# Reading a modelled antibody interface on an anti-sigma factor antagonist

The target is an anti-sigma factor antagonist from Bacteria, and the sequence shown may be only one domain of it.

Target sequence: MASNFTITFEKGIVKIDLPSRLDATNTEGLQNDLKQFIGKKVEKLVFIATNLEYISSAGLRVIIFAKQKIGVDAHIFLIGASDAILNVVKMSGLDNFMTIQDSF

Starting antibody, heavy-chain and light-chain variable domains: VH: EVQLVESGGGLVQPGGSLRLSCVASGFTFSNYSMNWVRQAPGKGLEWLSYINRKGDKIYYADSVKGRFTISRDNAKNSMYLQMNSLRAEDTAVYYCVRSLFYPGLGGLLPIFDSWGQGTLVTVSS VL: DIVMTQSPLSLPVTPGEPASISCRSSQSLENRVLIFLDWYLQKPGQSPQLLIYLADLQASGVPDRFSGSGSGTDFTLKISRVEAEDVGVYYCMQSKKLPTFGQGTRLEIK

In silico complex, binder last:
């Protein structure tokens, strides 16, 4: 059990508390935890990034995985991301499909 | 379920025009970019055009640029392809295709996750 | 334009055996964050369907026996155990620039 993600699901809202790093060392664990929501009606996917200091290509791919597998019509939120994280997200184009906010 | 239904295919003479339609259901159409992809009989796939969610960013393959016009009407959950100056090499099955993401820096990221059943266009004298 | 070259173009396989399809691009498909390579399957008489995106991520509903790998200009789709339903034409596609497809690999049961 390498995964240490806090994930909640209430009233169609999946909230994921991201740790300080999201990279190849922990993305498989997050992906596996997210599989439990496949087939459920998810209206919002909320990534809490207030503690997030680093995101790799593997981390970005987990966000894409979540959209593709869990919630084609789900609204994706990125909460509390630093400028460094936002720059990486913008380079991938994912900012066009997310609501970027300081708080949820 | 996601559904994309093309219509408007048929037989047309070289130099003629044809308008294809694609009606979407099962998802929030206005949140997605859309594409046309074609396949000539017995041949491979050729991407033709992209239109973003609002319809204000549009790309074309060189093979159709200036002759084909993509458009969308989000109120009707519909996308269109106006095809002018048709040639024999435009004979193909035309697919309506949803793309998952909008282009970012350094890439398009279309990820064609839903395809219609296609509509046949035959250009023959 | 980025040219996509697949090999082999025809791939006869015995059911239960593995299969591997190669795709090579004329330019790197990476930027600093992502790899812009997807795989599609067109079964006989059907529309194409997404199998693999971003080089190695399985699309929704795709069996685990399908896997993708590669980087730079060289990419591979593997089927660990071919089943009769896997018959069709496999296409790689790049999306780093305006999308272009490989010419297709026809997988057949021999």
């Amino acid at each position: 059990m390498a995964s240490n993600f806090t994930i909640t699901f209430e009233k169609g809202i999946v909230k994921i508390d991201l740790p300080s790093r999201l990279d190849a060392t922990n993305t498989e664990g997050l992906q596996n935890d997210l599989k439990q929501f496949i087939g459920k009606k998810v209206e919002k996917l909320v990534f809490i990034a207030t503690n997030l200091e680093y995101i790799s290509s593997a981390g970005l791919r987990v966000i894409i995985f979540a959209k593709q597998k869990i919630g084609v019509d789900a609204h994706i939120f990125l909460i509390g991301a630093s400028d460094a994280i936002l720059n990486v997200v913008k380079m991938s184009g994912l900012d066009n499909f997310m609501t970027i906010q300081d708080s949820f | 379920e996601v559904q994309l239904v093309e219509s408007g295919g048929g037989l047309v003479q070289p130099g003629g025009s044809l308008r294809l339609s694609c009606v979407a259901s099962g998802f929030t159409f206005s949140n997605y970019s859309m594409n046309w992809v074609r396949q000539a009989p017995g041949k491979g796939l050729e991407w033709l055009s992209y239109i973003n969610r609002k319809g204000d960013k549009i790309y074309y393959a060189d093979s159709v640029k200036g002759r084909f016009t993509i458009s969308r009407d989000n109120a009707k959950n519909s996308m269109y392809l106006q095809m002018n100056s048709l040639r024999a090499e435009d004979t193909a099955v035309y697919y309506c295709v949803r793309s998952l993401f909008y282009p970012g820096l350094g890439g398009l990221l279309p990820i064609f996750d839903s395809w219609g059943q296609g509509t046949l266009v035959t250009v023959s004298s | 334009d980025i040219v996509m070259t697949q090999s082999p173009l025809s791939l006869p396989v015995t059911p239960g055996e593995p299969a591997s399809i190669s795709c090579r691009s004329s330019q790197s498909l990476e930027n600093r964050v992502l790899i812009f390579l997807d795989w599609y399957l067109q079964k006989p008489g059907q529309s194409p369907q997404l199998l693999i995106y971003l080089a190695d991520l399985q699309a929704s509903g795709v069996p685990d026996r399908f896997s993708g790998s590669g980087s730079g200009t060289d990419f591979t789709l593997k089927i660990s155990r071919v089943e009769a339903e896997d018959v069709g034409v496999y296409y790689c596609m790049q999306s780093k620039k305006l999308p272009t497809f490989g010419q297709g690999t026809r997988l057949e049961i021999k």

Every structure and every binding effect described here is a computational prediction; no experimental measurements were used.

## Light-chain CDR-L2

What happens when light-chain Asp56, in CDR-L2, becomes glutamate (D56E)? Residues are numbered sequentially along each chain, not by an antibody scheme.

Prediction: binding is weaker than in the baseline, which here is the starting antibody, so Asp56 stays. In the baseline, Asp56 forms a salt bridge with target Arg61. Glu56 has the same charge, but the model does not place it reliably enough to read its contacts. Its extra length probably fits this spot less well, which would mean that charge alone is not enough.

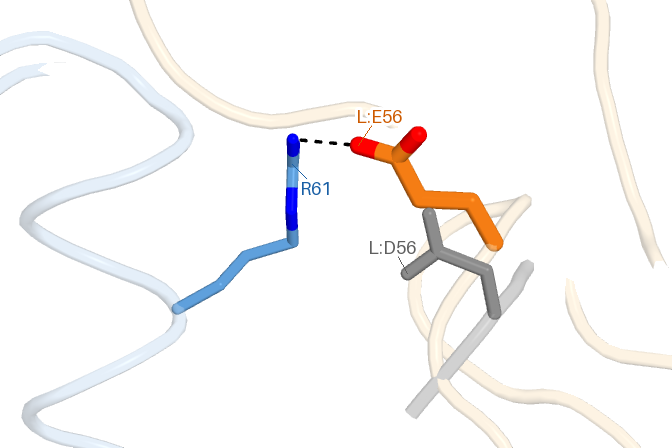
Light-chain D56E beside target Arg61, with the old side chain in gray, the new one in orange and the target in blue. In every panel, a dashed line is a polar contact in that particular model; a bond that most other predictions lack is treated as absent in the text.

What if a large aromatic ring replaces a methyl group nearby, through light-chain A59Y in CDR-L2?

Prediction: this mutation is harmful, and the baseline is unchanged. Ala59 makes only slight contact with target Lys69, so little is lost by removing it. The likelier problem is bulk, since tyrosine is far larger than alanine. The contacts of Tyr59 are too uncertain to show where the ring goes.

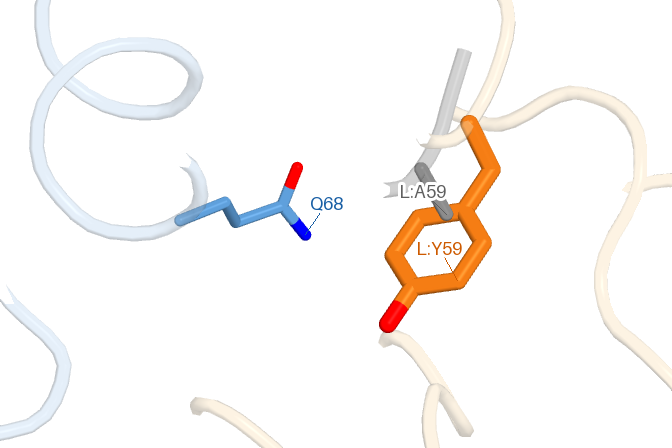
Light-chain A59Y, drawn with target Gln68.

## Heavy-chain CDR-H3 and CDR-H1

Can a smaller hydrophobic residue do the work of heavy-chain Phe101 in CDR-H3? The mutation is F101V.

Prediction: affinity decreases, and Phe101 is kept. Its ring sits against target Ile64 and Phe97, a greasy pair that suits an aromatic side chain. Valine is also hydrophobic but much smaller, so it probably covers less of that surface. Its own contacts cannot be read with confidence.

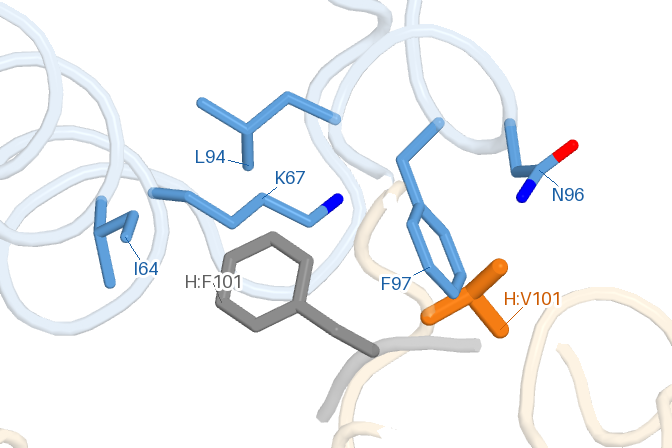
Heavy-chain F101V, laid onto the earlier design's pose, near target Ile64, Lys67, Leu94, Asn96 and Phe97.

What do two heavy-chain mutations do together: S33Q in CDR-H1, which enlarges a polar side chain, and Y102G in CDR-H3, which removes a ring?

Prediction: this candidate outperforms the baseline in silico and replaces it, carrying both mutations forward. Ser33 has no steady contact with the target, whereas Gln33 lies against target Phe97. Tyr102 gives up its packing on target Asn96, and Gly102 only grazes Phe97. Elsewhere, heavy-chain Leu109 now reaches target Ile64, and the backbone of light-chain Leu54 hydrogen-bonds to target Arg61. The new Gln33 contact may help, but the two mutations are never tested apart, so neither can claim the gain.

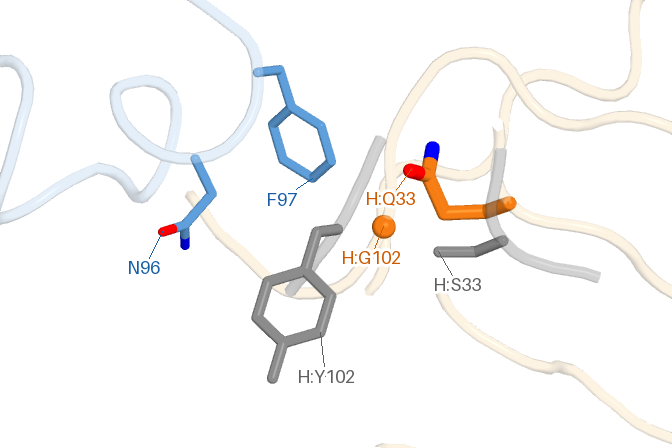
Heavy-chain S33Q and Y102G near target Asn96 and Phe97.

## Light-chain CDR-L2 and CDR-L1

How much does the side chain of light-chain Leu54, in CDR-L2, matter? L54G removes it.

Prediction: binding is much weaker, and Leu54 stays in the baseline. Its side chain packs against target Ile64, while its backbone hydrogen-bonds to target Arg61. Glycine has no side chain to cover the isoleucine, which probably accounts for part of the loss. Whether the backbone bond survives is unclear, because Gly54 is not confidently placed.

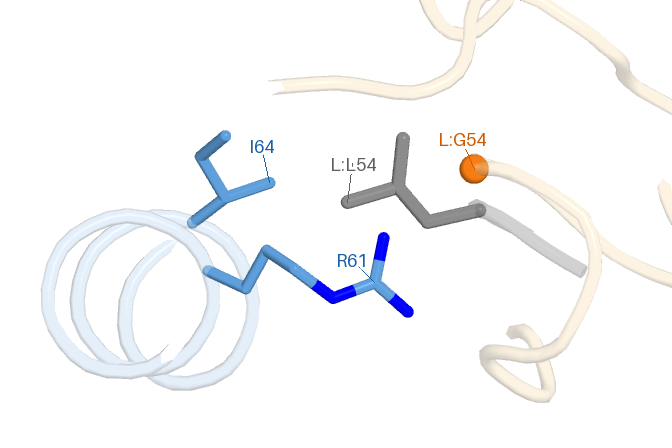
Light-chain L54G near target Arg61 and Ile64.

Does light-chain position 56 need a charge, or will a small polar group do? D56S tests this in CDR-L2.

Prediction: the effect is strongly negative, so the baseline keeps Asp56. Serine is polar but uncharged, and cannot replace the salt bridge that Asp56 makes with target Arg61. That loss is the likely reason for the drop, although the modelled position of Ser56 is uncertain. With D56E also unfavorable, both the charge and the length of aspartate seem to matter.

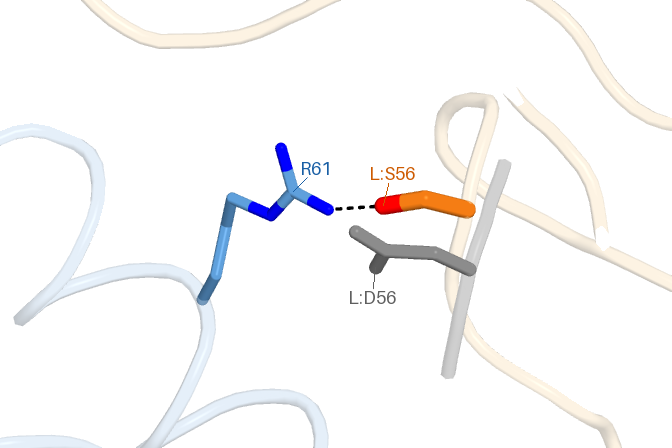
Light-chain D56S beside target Arg61.

Can light-chain Leu34, in CDR-L1, be swapped for a polar residue of similar size? The mutation is L34Q.

Prediction: the candidate underperforms by a wide margin, and Leu34 remains. In the baseline it packs on target Arg61, where it can cover the carbon-rich part of that long side chain. Glutamine brings a polar amide that probably pays a cost when buried there. No dependable contacts are available for Gln34 to confirm this.

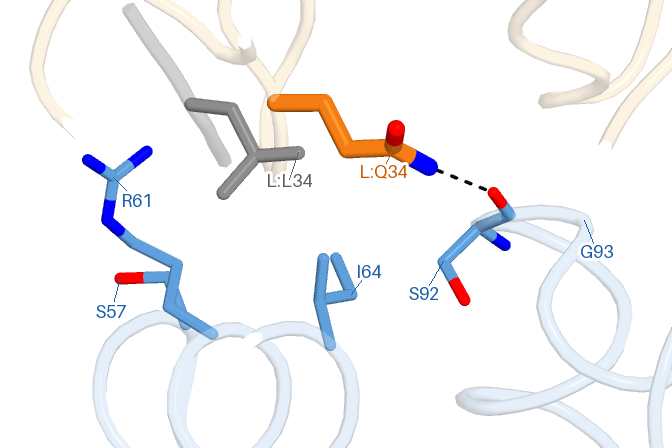
Light-chain L34Q near target Ser57, Arg61, Ile64, Ser92 and Gly93.

Could an acid at light-chain position 54 exploit the nearby target arginine? L54D puts one in CDR-L2.

Prediction: affinity decreases sharply, and the baseline does not change. Leu54 lies against target Ile64, and an aspartate there would set a charge against a hydrophobic side chain. Being close to Arg61 does not appear to make up for that. Asp54 itself is poorly resolved in the model, but together with L54G the result points to a need for a hydrophobic side chain here.

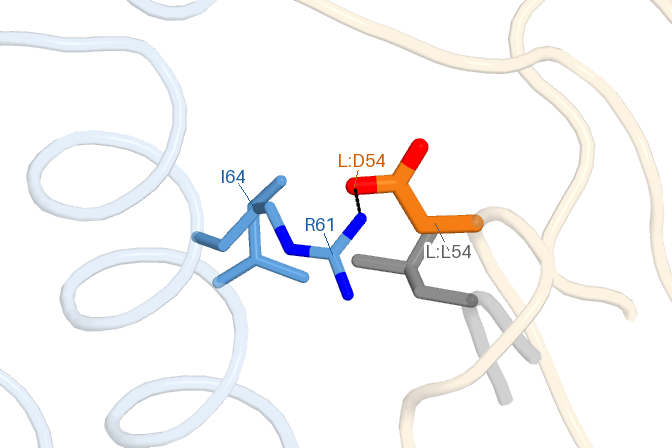
Light-chain L54D near target Arg61 and Ile64.

## Heavy-chain CDR-H3 and light-chain CDR-L2

What does a negative charge do at heavy-chain position 111, late in CDR-H3? The mutation is I111D.

Prediction: this is very harmful, and Ile111 is retained. The size of the drop is hard to explain from the interface, because Ile111 only brushes target Ile64 and Gln68. A charge close to hydrophobic Ile64 may be unfavorable, but that is a partial reason at best. The contacts of Asp111 are not clear enough to settle it.

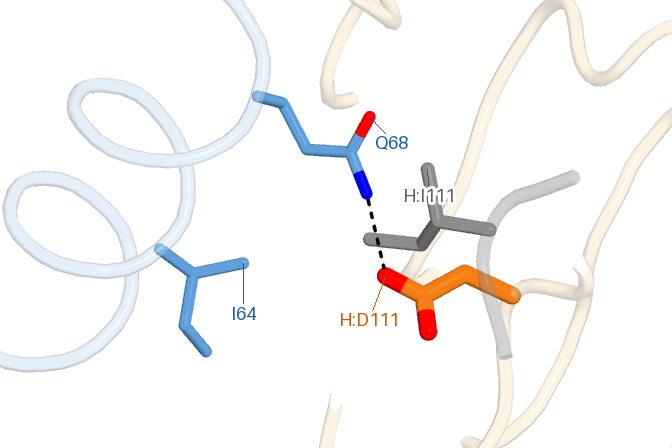
Heavy-chain I111D near target Ile64 and Gln68.

What if light-chain Leu57, in CDR-L2, becomes a long, positively charged residue (L57R)?

Prediction: binding is far weaker, and Leu57 stays. It packs on target Arg61 and Phe65, so the baseline has a hydrophobic side chain beside an aromatic ring and a positive charge. Arginine would bring a second positive charge close to Arg61, and repulsion between them is a plausible cause. The model gives no trustworthy contacts for Arg57.

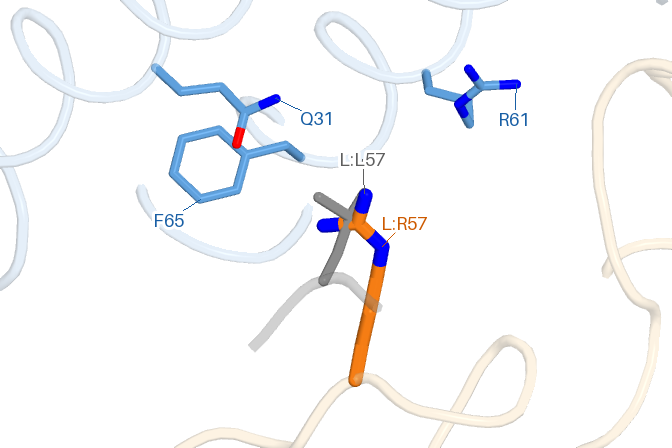
Light-chain L57R near target Gln31, Arg61 and Phe65.

What happens when two light-chain CDR-L2 residues change at once, with D56W bringing in a large ring and A59Q a longer polar side chain?

Prediction: the pair is strongly unfavorable, and neither mutation is carried forward. Asp56 supplies the salt bridge to target Arg61, which tryptophan, being uncharged, cannot make. In this baseline the backbone of Ala59 hydrogen-bonds to target Lys69. Neither new residue is placed with confidence. Loss of the salt bridge probably contributes, but this candidate cannot show how much A59Q adds.

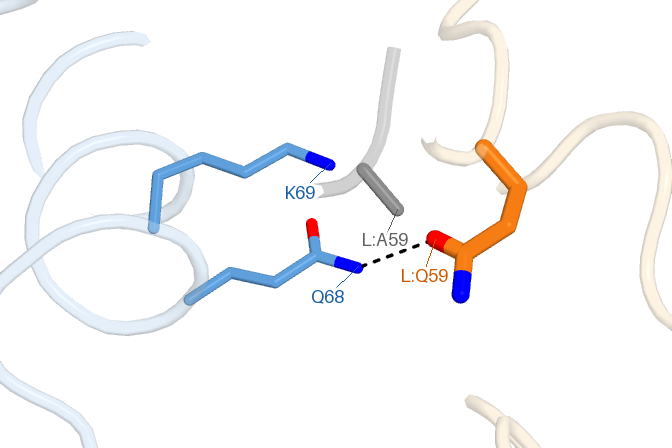
Light-chain A59Q, from the candidate that also carries D56W, near target Gln68 and Lys69.

## Heavy-chain CDR-H3 and its neighbor CDR-H1

Does a longer acid at heavy-chain position 113, near the end of CDR-H3, change anything? The mutation is D113E.

Prediction: it is harmless, with affinity about the same, and the baseline keeps Asp113. The aspartate has no steady target contact at this stage, while Glu113 lightly touches target Gln68. Against that small gain, heavy-chain Leu109 loses its packing on target Ile64. The two shifts may roughly cancel.

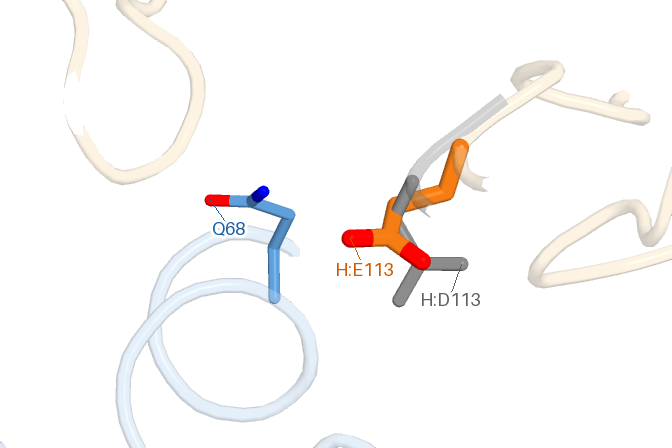
Heavy-chain D113E near target Gln68.

What if heavy-chain Arg98, at the start of CDR-H3, gives up its charge for a hydrophobic side chain (R98L)?

Prediction: the effect is positive, and R98L joins the baseline. Arg98 makes only marginal contact with target Val72, whereas Leu98 packs against it. Matching one hydrophobic side chain with another is the likely benefit. Two other heavy-chain contacts also appear: Val2 packs on Val72, and Asp113 hydrogen-bonds to target Gln68.

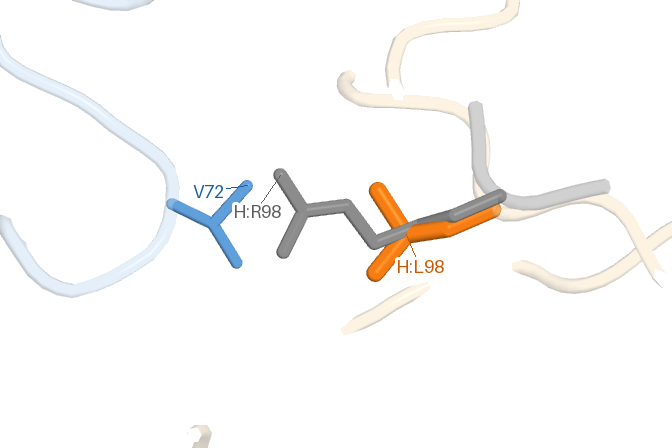
Heavy-chain R98L near target Val72.

Is there room for one methyl group at heavy-chain Gly104, in the middle of CDR-H3? G104A adds it.

Prediction: affinity increases, and this candidate becomes the baseline. Gly104 skims target Ser92 and Gly93, and Ala104 settles against Gly93. The added methyl probably fills a little space there without needing much room.

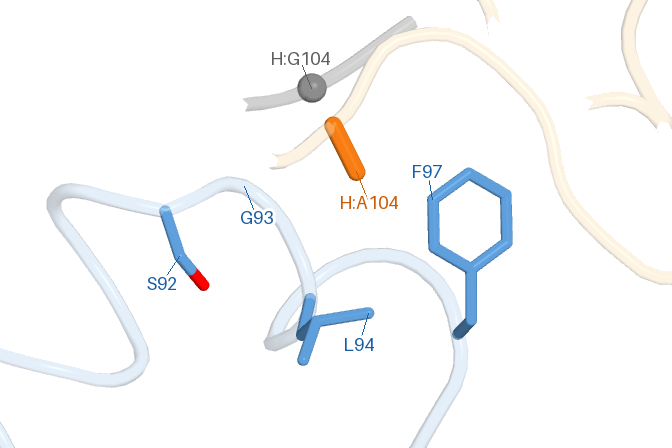
Heavy-chain G104A near target Ser92, Gly93, Leu94 and Phe97.

Does removing the side chain of heavy-chain Ser30, in CDR-H1, matter? The mutation is S30G.

Prediction: binding is essentially unchanged, so the baseline stands as it is. Neither Ser30 nor Gly30 has a steady contact with the target, which fits the lack of effect.

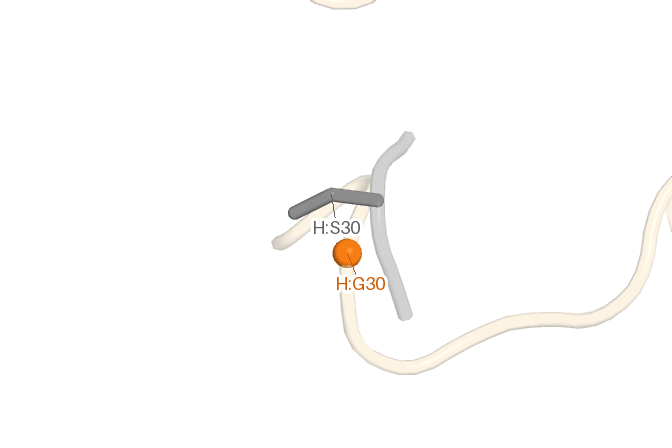
Heavy-chain S30G, with no target residue close enough to be drawn.

## The length of heavy-chain CDR-H3

What do two opposite changes in CDR-H3 do together, with heavy-chain G102A adding a methyl and L105G removing a whole side chain?

Prediction: the candidate falls far short of the baseline, and both mutations are dropped. Leu105 packs on target Ser92 and Leu94 and shares a backbone-to-backbone hydrogen bond with Ser92; Gly105 keeps no steady contact. Gly102 only grazes target Phe97, and Ala102 loses even that. Packing by heavy-chain Leu98 and Leu109 and light-chain Leu50 also disappears, while light-chain Arg32 and Val33 gain contacts with target Met91 and Leu60. Losing the leucine side chain at 105 is a likely factor, but the pair does not isolate it.

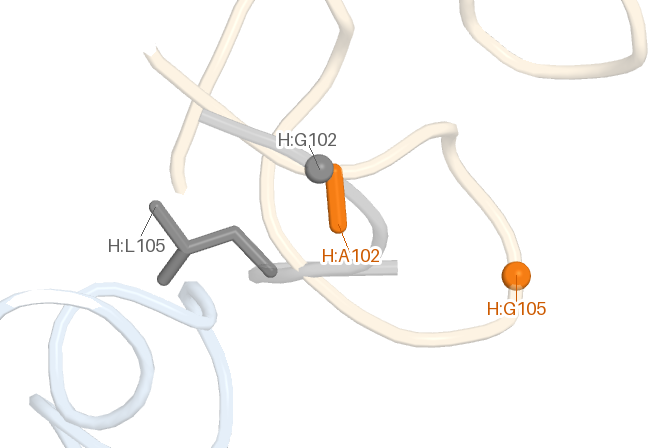
Heavy-chain G102A and L105G, with the old binder laid onto the new pose and no target residue close enough to be drawn.

Can a polar ring replace heavy-chain Leu100 in CDR-H3? The mutation is L100H.

Prediction: binding is weaker, and Leu100 is kept. It packs on target Lys67 and Gln68. His100 still meets Lys67 and adds Val72, but it leaves Gln68, and light-chain Leu50 loses its own packing on Gln68. That lost coverage may explain the decline.

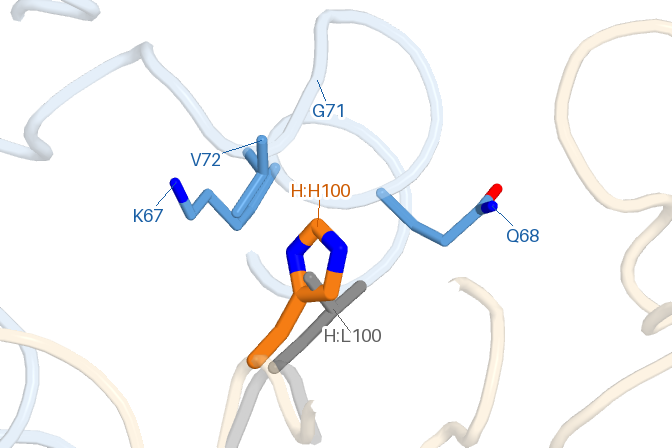
Heavy-chain L100H near target Lys67, Gln68, Gly71 and Val72.

Would a larger aromatic residue do better at the same heavy-chain position, through L100Y?

Prediction: this too is harmful, and Leu100 remains. The contacts do not explain why. Tyr100 keeps the packing on target Lys67 and Gln68, adds Val72, and its side chain hydrogen-bonds to the Val72 backbone. More listed contacts do not guarantee stronger predicted binding.

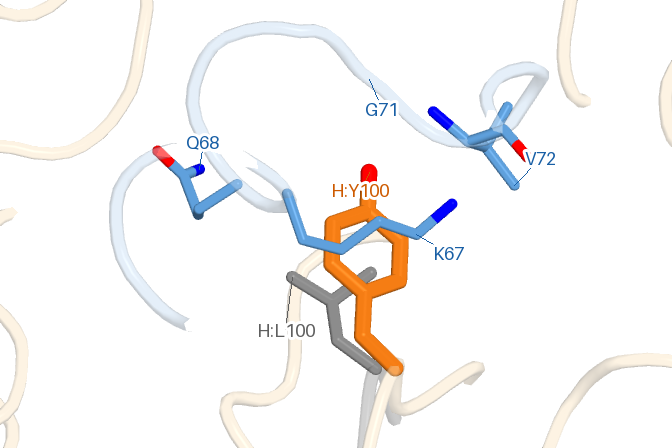
Heavy-chain L100Y near target Lys67, Gln68, Gly71 and Val72.

## The best candidate

The best candidate overall is the baseline with heavy-chain S33Q, Y102G, R98L and G104A. Its predicted affinity is far better than that of the starting antibody, though its modelled interface earns only moderate confidence.

Final antibody, heavy-chain and light-chain variable domains: VH: EVQLVESGGGLVQPGGSLRLSCVASGFTFSNYQMNWVRQAPGKGLEWLSYINRKGDKIYYADSVKGRFTISRDNAKNSMYLQMNSLRAEDTAVYYCVLSLFGPALGGLLPIFDSWGQGTLVTVSS VL: DIVMTQSPLSLPVTPGEPASISCRSSQSLENRVLIFLDWYLQKPGQSPQLLIYLADLQASGVPDRFSGSGSGTDFTLKISRVEAEDVGVYYCMQSKKLPTFGQGTRLEIK

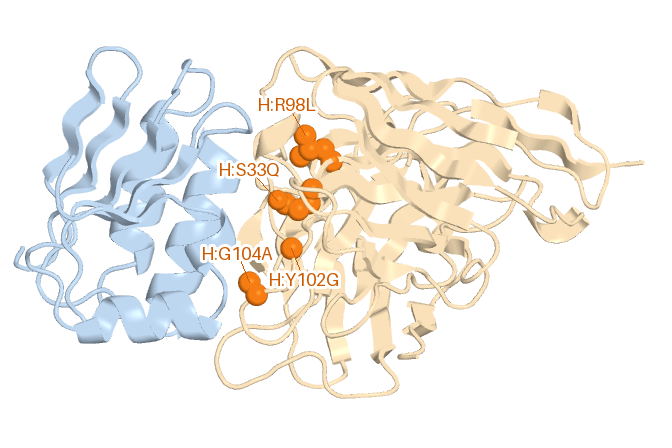
The whole final complex, with the target in pale blue, the binder in pale orange and the side chains that differ from the start as orange spheres.

## What this target wants from a binder

On the light chain, the predictions favor a short acid at position 56 to pair with target Arg61; glutamate and serine both do worse. Around it, they favor hydrophobic side chains at 34, 54 and 57, against Arg61, Ile64 and Phe65. Polar or charged replacements there are costly, as is stripping position 54 to glycine. Position 59 is best left small, since tyrosine is unfavorable; glutamine was tried only alongside D56W.

On the heavy chain, the predictions favor phenylalanine at 101 against Ile64 and Phe97, leucine at 98 against Val72, and alanine at 104 beside Gly93. Leucine is preferred to histidine or tyrosine at 100, and isoleucine to aspartate at 111, though contacts do not fully explain either preference. Leucine at 105 looks valuable, but its only test also changed position 102. Glutamine at 33 and glycine at 102 are supported as a pair, not individually. Positions 30 and 113 tolerate the small changes tried, although D113E was tested before Asp113 gained its modelled hydrogen bond to Gln68.

The patterns to avoid are charge set against the hydrophobic patch, a second positive charge near Arg61, and extra bulk where the fit already looks close.